Engineer: What is the target?

Analyst: A Myb/SANT-like domain-containing protein from Solanoideae, possibly just one domain of it.

Engineer: The target sequence is MDLPGPNVHVFMTEEQQYEFLKLLAKVISKDYEFGSTFQEESWSIVTNQMQRMNPHLSVAHLKAKLRIFTSKYWLFSTLLARRGVQWDRRTNSMTYARPGVWISYSLEYPKGYPFRYEGIQPRLFDAMRDVFEAGVAID

The starting binder, a nanobody, is EVQLVESGGGLVQAGGSLRLSCAASGSSVSNYVAGWYRQAPGKQRVVVASIFVTGSTKYSNSVKGRFTISRDNAKNTVYLQMNSLKPEDTAVYYCWLQDPDGKQYWGQGTQVTVSS

Where does it sit?

Analyst: On a helical surface including the target's Trp74, Thr78 and Glu133, with loop residues such as Phe34 and Tyr109 alongside. Numbering runs sequentially along each chain, without an antibody scheme. All structures and binding effects here come from computation, not measurement.

Engineer: Each mutation goes into the best binder so far, the incumbent. Would p.Ser56Asp in CDR2 help or hurt the interaction?

Analyst: Hurt, badly, in the prediction. Ser56 hydrogen-bonds to the target's Glu133, whereas the variant finds no reliable placement. Aspartate probably swaps a hydrogen-bond donor for a repelling negative charge.

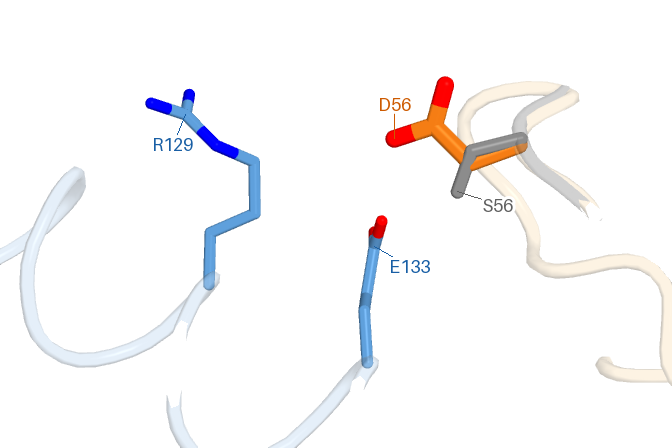
p.Ser56Asp, laid onto the earlier pose, near the target's Arg129 and Glu133, with the old side chain gray, the new one orange and target residues blue. Only one of the repeated predictions is pictured each time, with dashes for its possible hydrogen bonds; a bond that most other predictions lack is treated as absent in the text.

Engineer: Identify the impact of p.Val53Thr, also in CDR2.

Analyst: Predicted binding strength decreases. Val53 rests against the target's Trp74, Ser77 and Thr78; threonine only grazes these and Ala81. The shapes are similar, so replacing a methyl with a hydroxyl likely weakens a nonpolar contact.

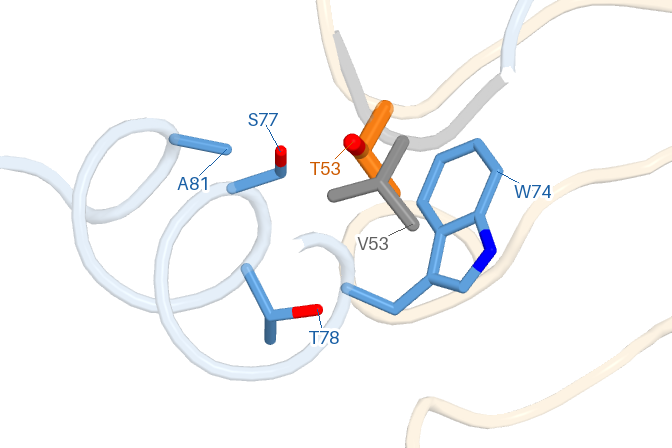
p.Val53Thr with the target's Trp74, Ser77, Thr78 and Ala81.

Engineer: Is p.Phe52Asn, next door, an upgrade or a downgrade?

Analyst: A large predicted downgrade. Phe52 lies against the target's Trp74 and Glu133, and with asparagine no dependable complex emerges. A small polar amide presumably cannot replace the ring's broad surface.

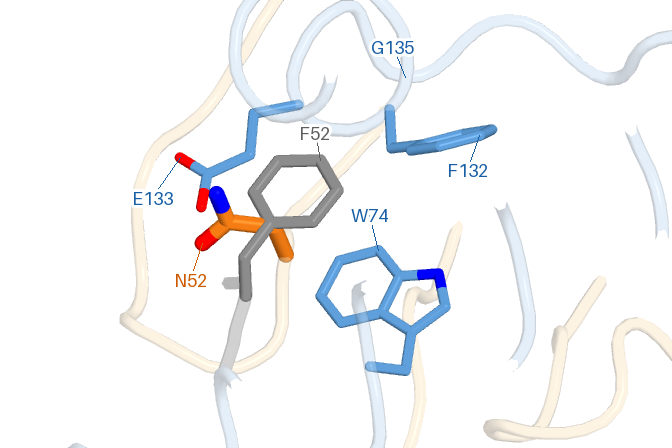
p.Phe52Asn with the target's Trp74, Phe132, Glu133 and Gly135.

Engineer: Is p.Phe52Met a gain or a loss, in your view?

Analyst: Seemingly a heavy loss of predicted binding. Again the model cannot place the binder with confidence. Methionine is hydrophobic but flexible, which suggests that greasiness alone is insufficient beside the target's Trp74.

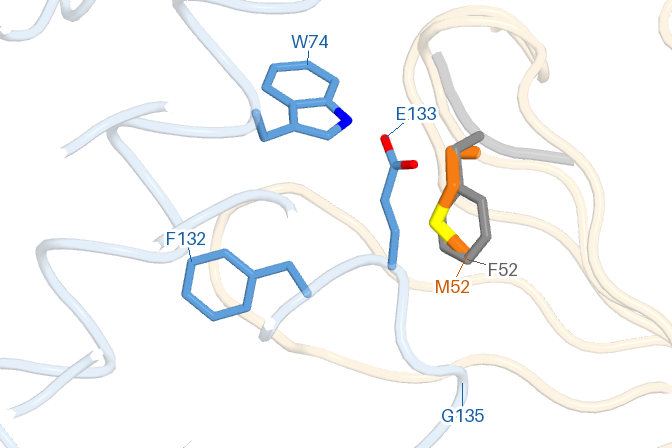
p.Phe52Met with the target's Trp74, Phe132, Glu133 and Gly135.

Engineer: Would p.Phe52Trp help or hurt?

Analyst: It is predicted to hurt greatly. Tryptophan keeps the target's Trp74 and Glu133, reaches Tyr73 and Phe132, and hydrogen-bonds to Glu133, while the binder's Thr54 stops packing against that glutamate. Those contacts don't explain so large a drop; perhaps the bigger ring fits awkwardly.

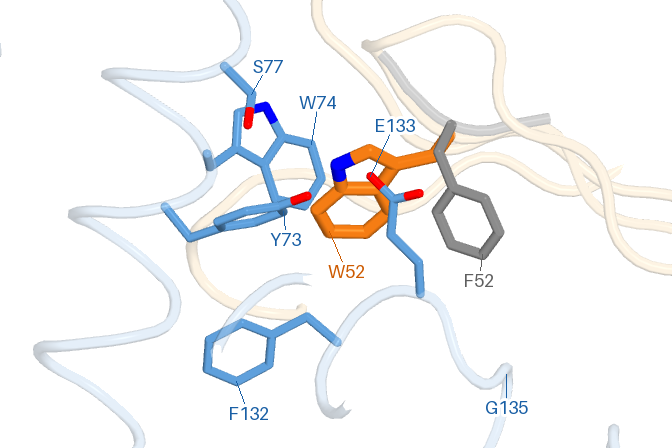
p.Phe52Trp with the target's Tyr73, Trp74, Ser77, Phe132, Glu133 and Gly135.

Engineer: What does p.Pro100Val in CDR3 do to binding strength?

Analyst: Modelled strength decreases. Pro100 nestles against the target's Trp74, Leu75 and Tyr109; valine keeps only Trp74. The binder shifts, so its Phe52 loses Trp74 and its Thr54 no longer packs against Glu133. Proline's rigid ring may hold the loop in a shape that suits this hydrophobic patch.

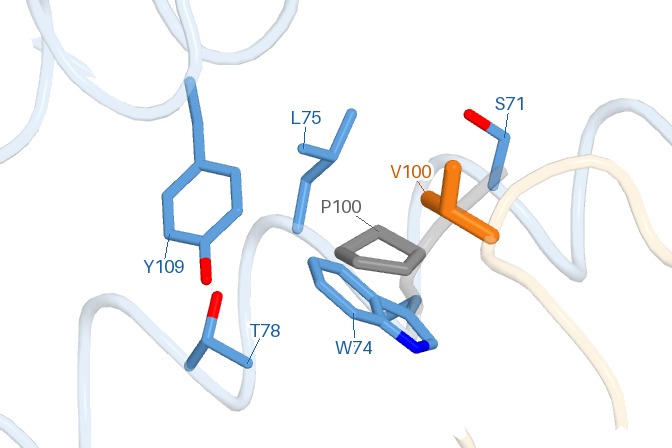
p.Pro100Val with the target's Ser71, Trp74, Leu75, Thr78 and Tyr109.

Engineer: And the neighboring p.Asp101Glu, upgrade or downgrade?

Analyst: A predicted upgrade, and the new incumbent. Asp101 forms a salt bridge with the target's Lys111, whereas glutamate merely brushes Leu75, Tyr109 and Lys111. Elsewhere, the binder's Asn31 gains a hydrogen bond to Arg82, and its Pro100 meets Thr78. The benefit may come from these indirect adjustments.

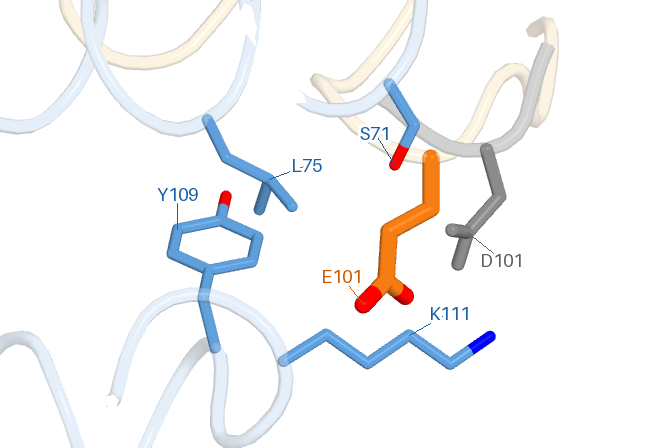
p.Asp101Glu with the target's Ser71, Leu75, Tyr109 and Lys111.

Engineer: Do you see p.Asn31Phe in CDR1 as a gain or a loss?

Analyst: A gain, by the prediction, and it is carried forward. Asn31 contacts the target's Thr78 and hydrogen-bonds to Arg82 and Glu108. Phenylalanine trades those bonds for packing against Ala81 and Arg82, plus a backbone hydrogen bond to Thr78. The binder's Glu101 also settles against Tyr109. Covering nonpolar surface apparently outweighs the lost polar contacts.

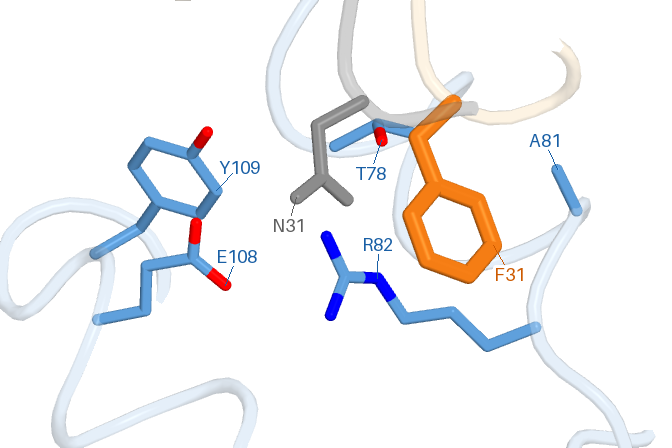
p.Asn31Phe with the target's Thr78, Ala81, Arg82, Glu108 and Tyr109.

Engineer: Would p.Phe31Glu help or hurt?

Analyst: Hurt, according to the model. Glutamate retains the backbone bond to the target's Thr78, packs there and forms a salt bridge with Arg82. However, it loses Ala81 and brings negative charge near Glu108. Repulsion and the missing ring plausibly cost more than the bridge returns.

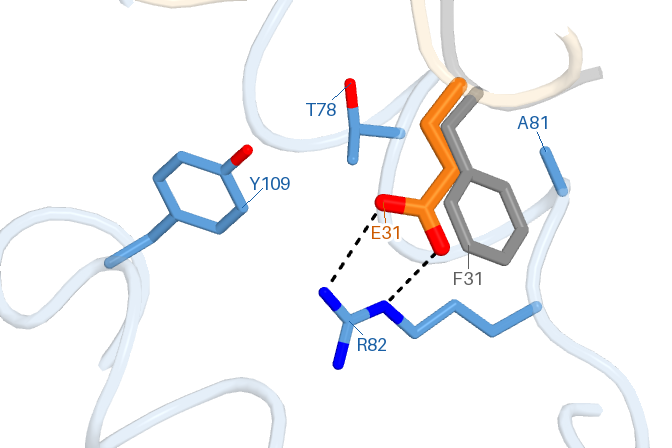
p.Phe31Glu with the target's Thr78, Ala81, Arg82 and Tyr109.

Engineer: Identify the impact of p.Thr54Ser in CDR2.

Analyst: Computed binding strength increases, making this the incumbent. Thr54 both hydrogen-bonds to and presses against the target's Glu133; serine keeps just the bond. The contacts offer no clear reason, though dropping the methyl might give the hydroxyl more freedom.

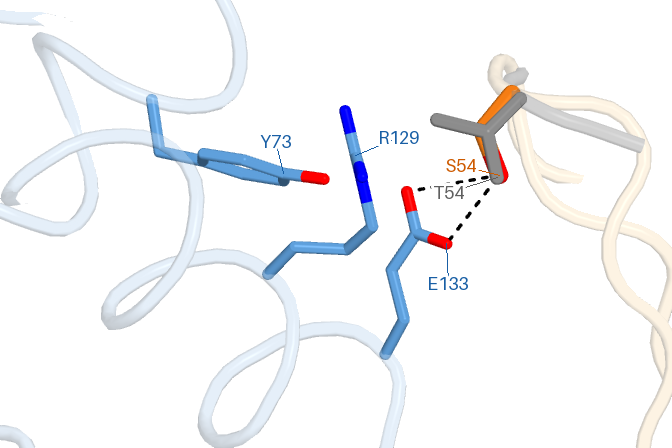
p.Thr54Ser with the target's Tyr73, Arg129 and Glu133.

Engineer: Is p.Phe31Met an upgrade or a downgrade?

Analyst: A predicted downgrade. Methionine preserves the backbone bond to the target's Thr78 and the packing against Arg82, but loses Ala81. Of the residues tried here, only phenylalanine covers that alanine, which may explain its advantage.

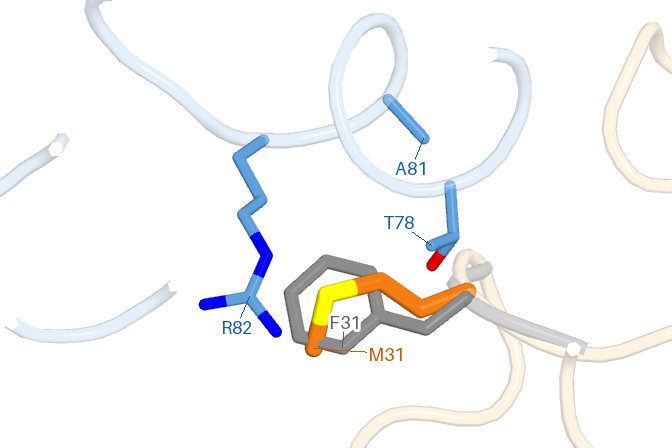
p.Phe31Met with the target's Thr78, Ala81 and Arg82.

Engineer: Is p.Pro100Tyr a gain or a loss?

Analyst: Seemingly a loss, as modelled. Tyrosine retains the target's Trp74, Leu75 and Tyr109 but gives up Thr78. The binder's Val53 gains Trp74, and its Glu101 exchanges Tyr109 for a salt bridge with Lys111, while its Phe31 loses the backbone bond to Thr78. As with valine, removing proline seems to disturb contacts well beyond CDR3.

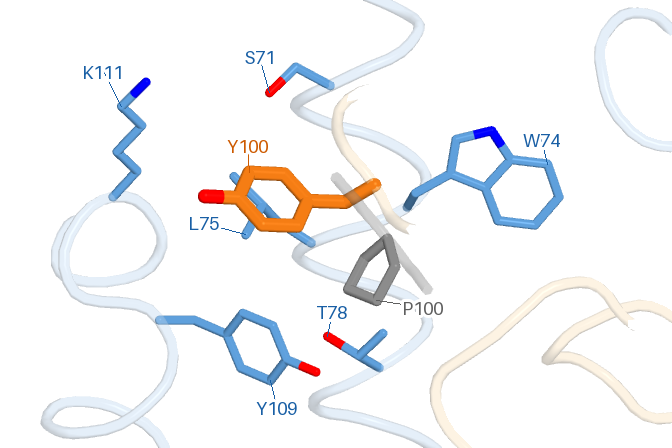
p.Pro100Tyr with the target's Ser71, Trp74, Leu75, Thr78, Tyr109 and Lys111.

Engineer: Would p.Val53His help or hurt?

Analyst: It is expected to hurt severely. In the incumbent, Val53 packs only against the target's Ser77. Histidine adds Tyr73 and Trp74, but the binder moves. Its Ser30 meets Trp74 and its Tyr32 packs and hydrogen-bonds with Phe132, while its Phe31 loses Thr78, Ala81 and Arg82. Taken with threonine, this suggests the position needs something compact and nonpolar.

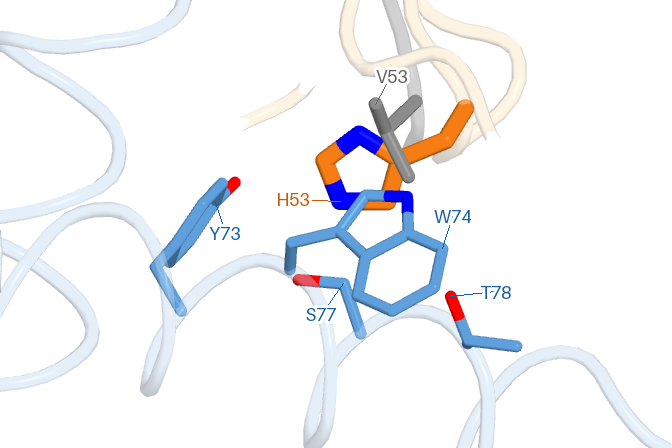
p.Val53His, with the old binder laid onto the new pose, beside the target's Tyr73, Trp74, Ser77 and Thr78.

Engineer: How does p.Tyr59Arg in CDR2 affect binding strength?

Analyst: Predicted strength is essentially unaffected, so the incumbent stays. Either side chain only skims the target's Phe34, probably too lightly for its chemistry to matter much.

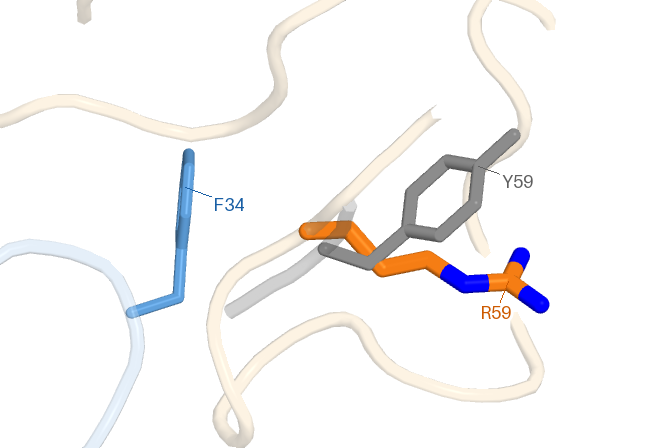
p.Tyr59Arg with the target's Phe34.

Engineer: Is p.Phe52Lys an upgrade or a downgrade?

Analyst: A steep predicted downgrade. Lysine could in principle pair with the target's Glu133, but the variant yields no trustworthy binding arrangement. Positive charge appears to be no substitute for the phenyl ring against Trp74.

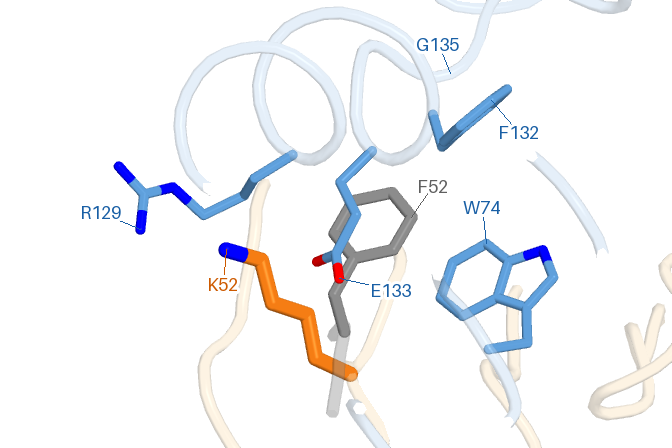
p.Phe52Lys with the target's Trp74, Arg129, Phe132, Glu133 and Gly135.

Engineer: Which design comes out best overall?

Analyst: The one carrying p.Asn31Phe+p.Thr54Ser+p.Asp101Glu. It is predicted to bind far better than the start, with a confidently modelled interface. Its sequence is EVQLVESGGGLVQAGGSLRLSCAASGSSVSFYVAGWYRQAPGKQRVVVASIFVSGSTKYSNSVKGRFTISRDNAKNTVYLQMNSLKPEDTAVYYCWLQDPEGKQYWGQGTQVTVSS

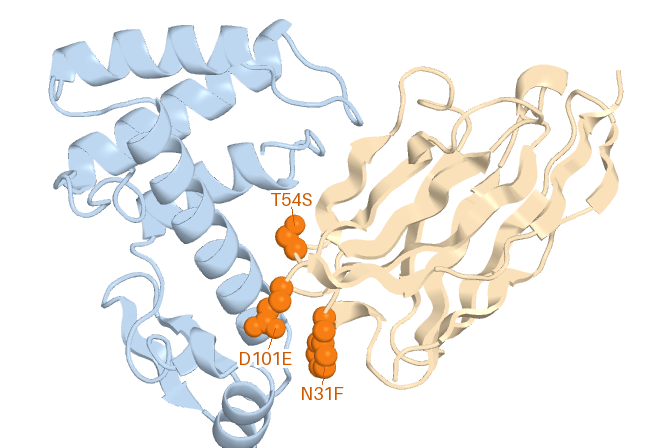
The whole final complex, with the target pale blue, the binder pale orange and side chains differing from the start as orange spheres.

Engineer: What does this target want from a binder?

Analyst: The predictions favor close-fitting nonpolar groups around the target's Trp74, supplied by the binder's Phe52, Pro100 and Val33, with compact Val53 beside Ser77. They favor an aromatic ring at binder position 31 over the target's Ala81 and Arg82, and small hydroxyl side chains at 54 and 56 for Glu133. At binder position 101, glutamate is preferred to aspartate even without the salt bridge. The binder's Val47, Ser50 and Lys58 contact the target's Phe34, though no variant tests them.

The predictions argue against replacing the binder's Phe52 or Pro100, putting polar or bulky groups at 53, and placing acids near the target's Glu133 or Glu108. Extra contacts at one position are no guarantee of improvement, especially when others are lost elsewhere.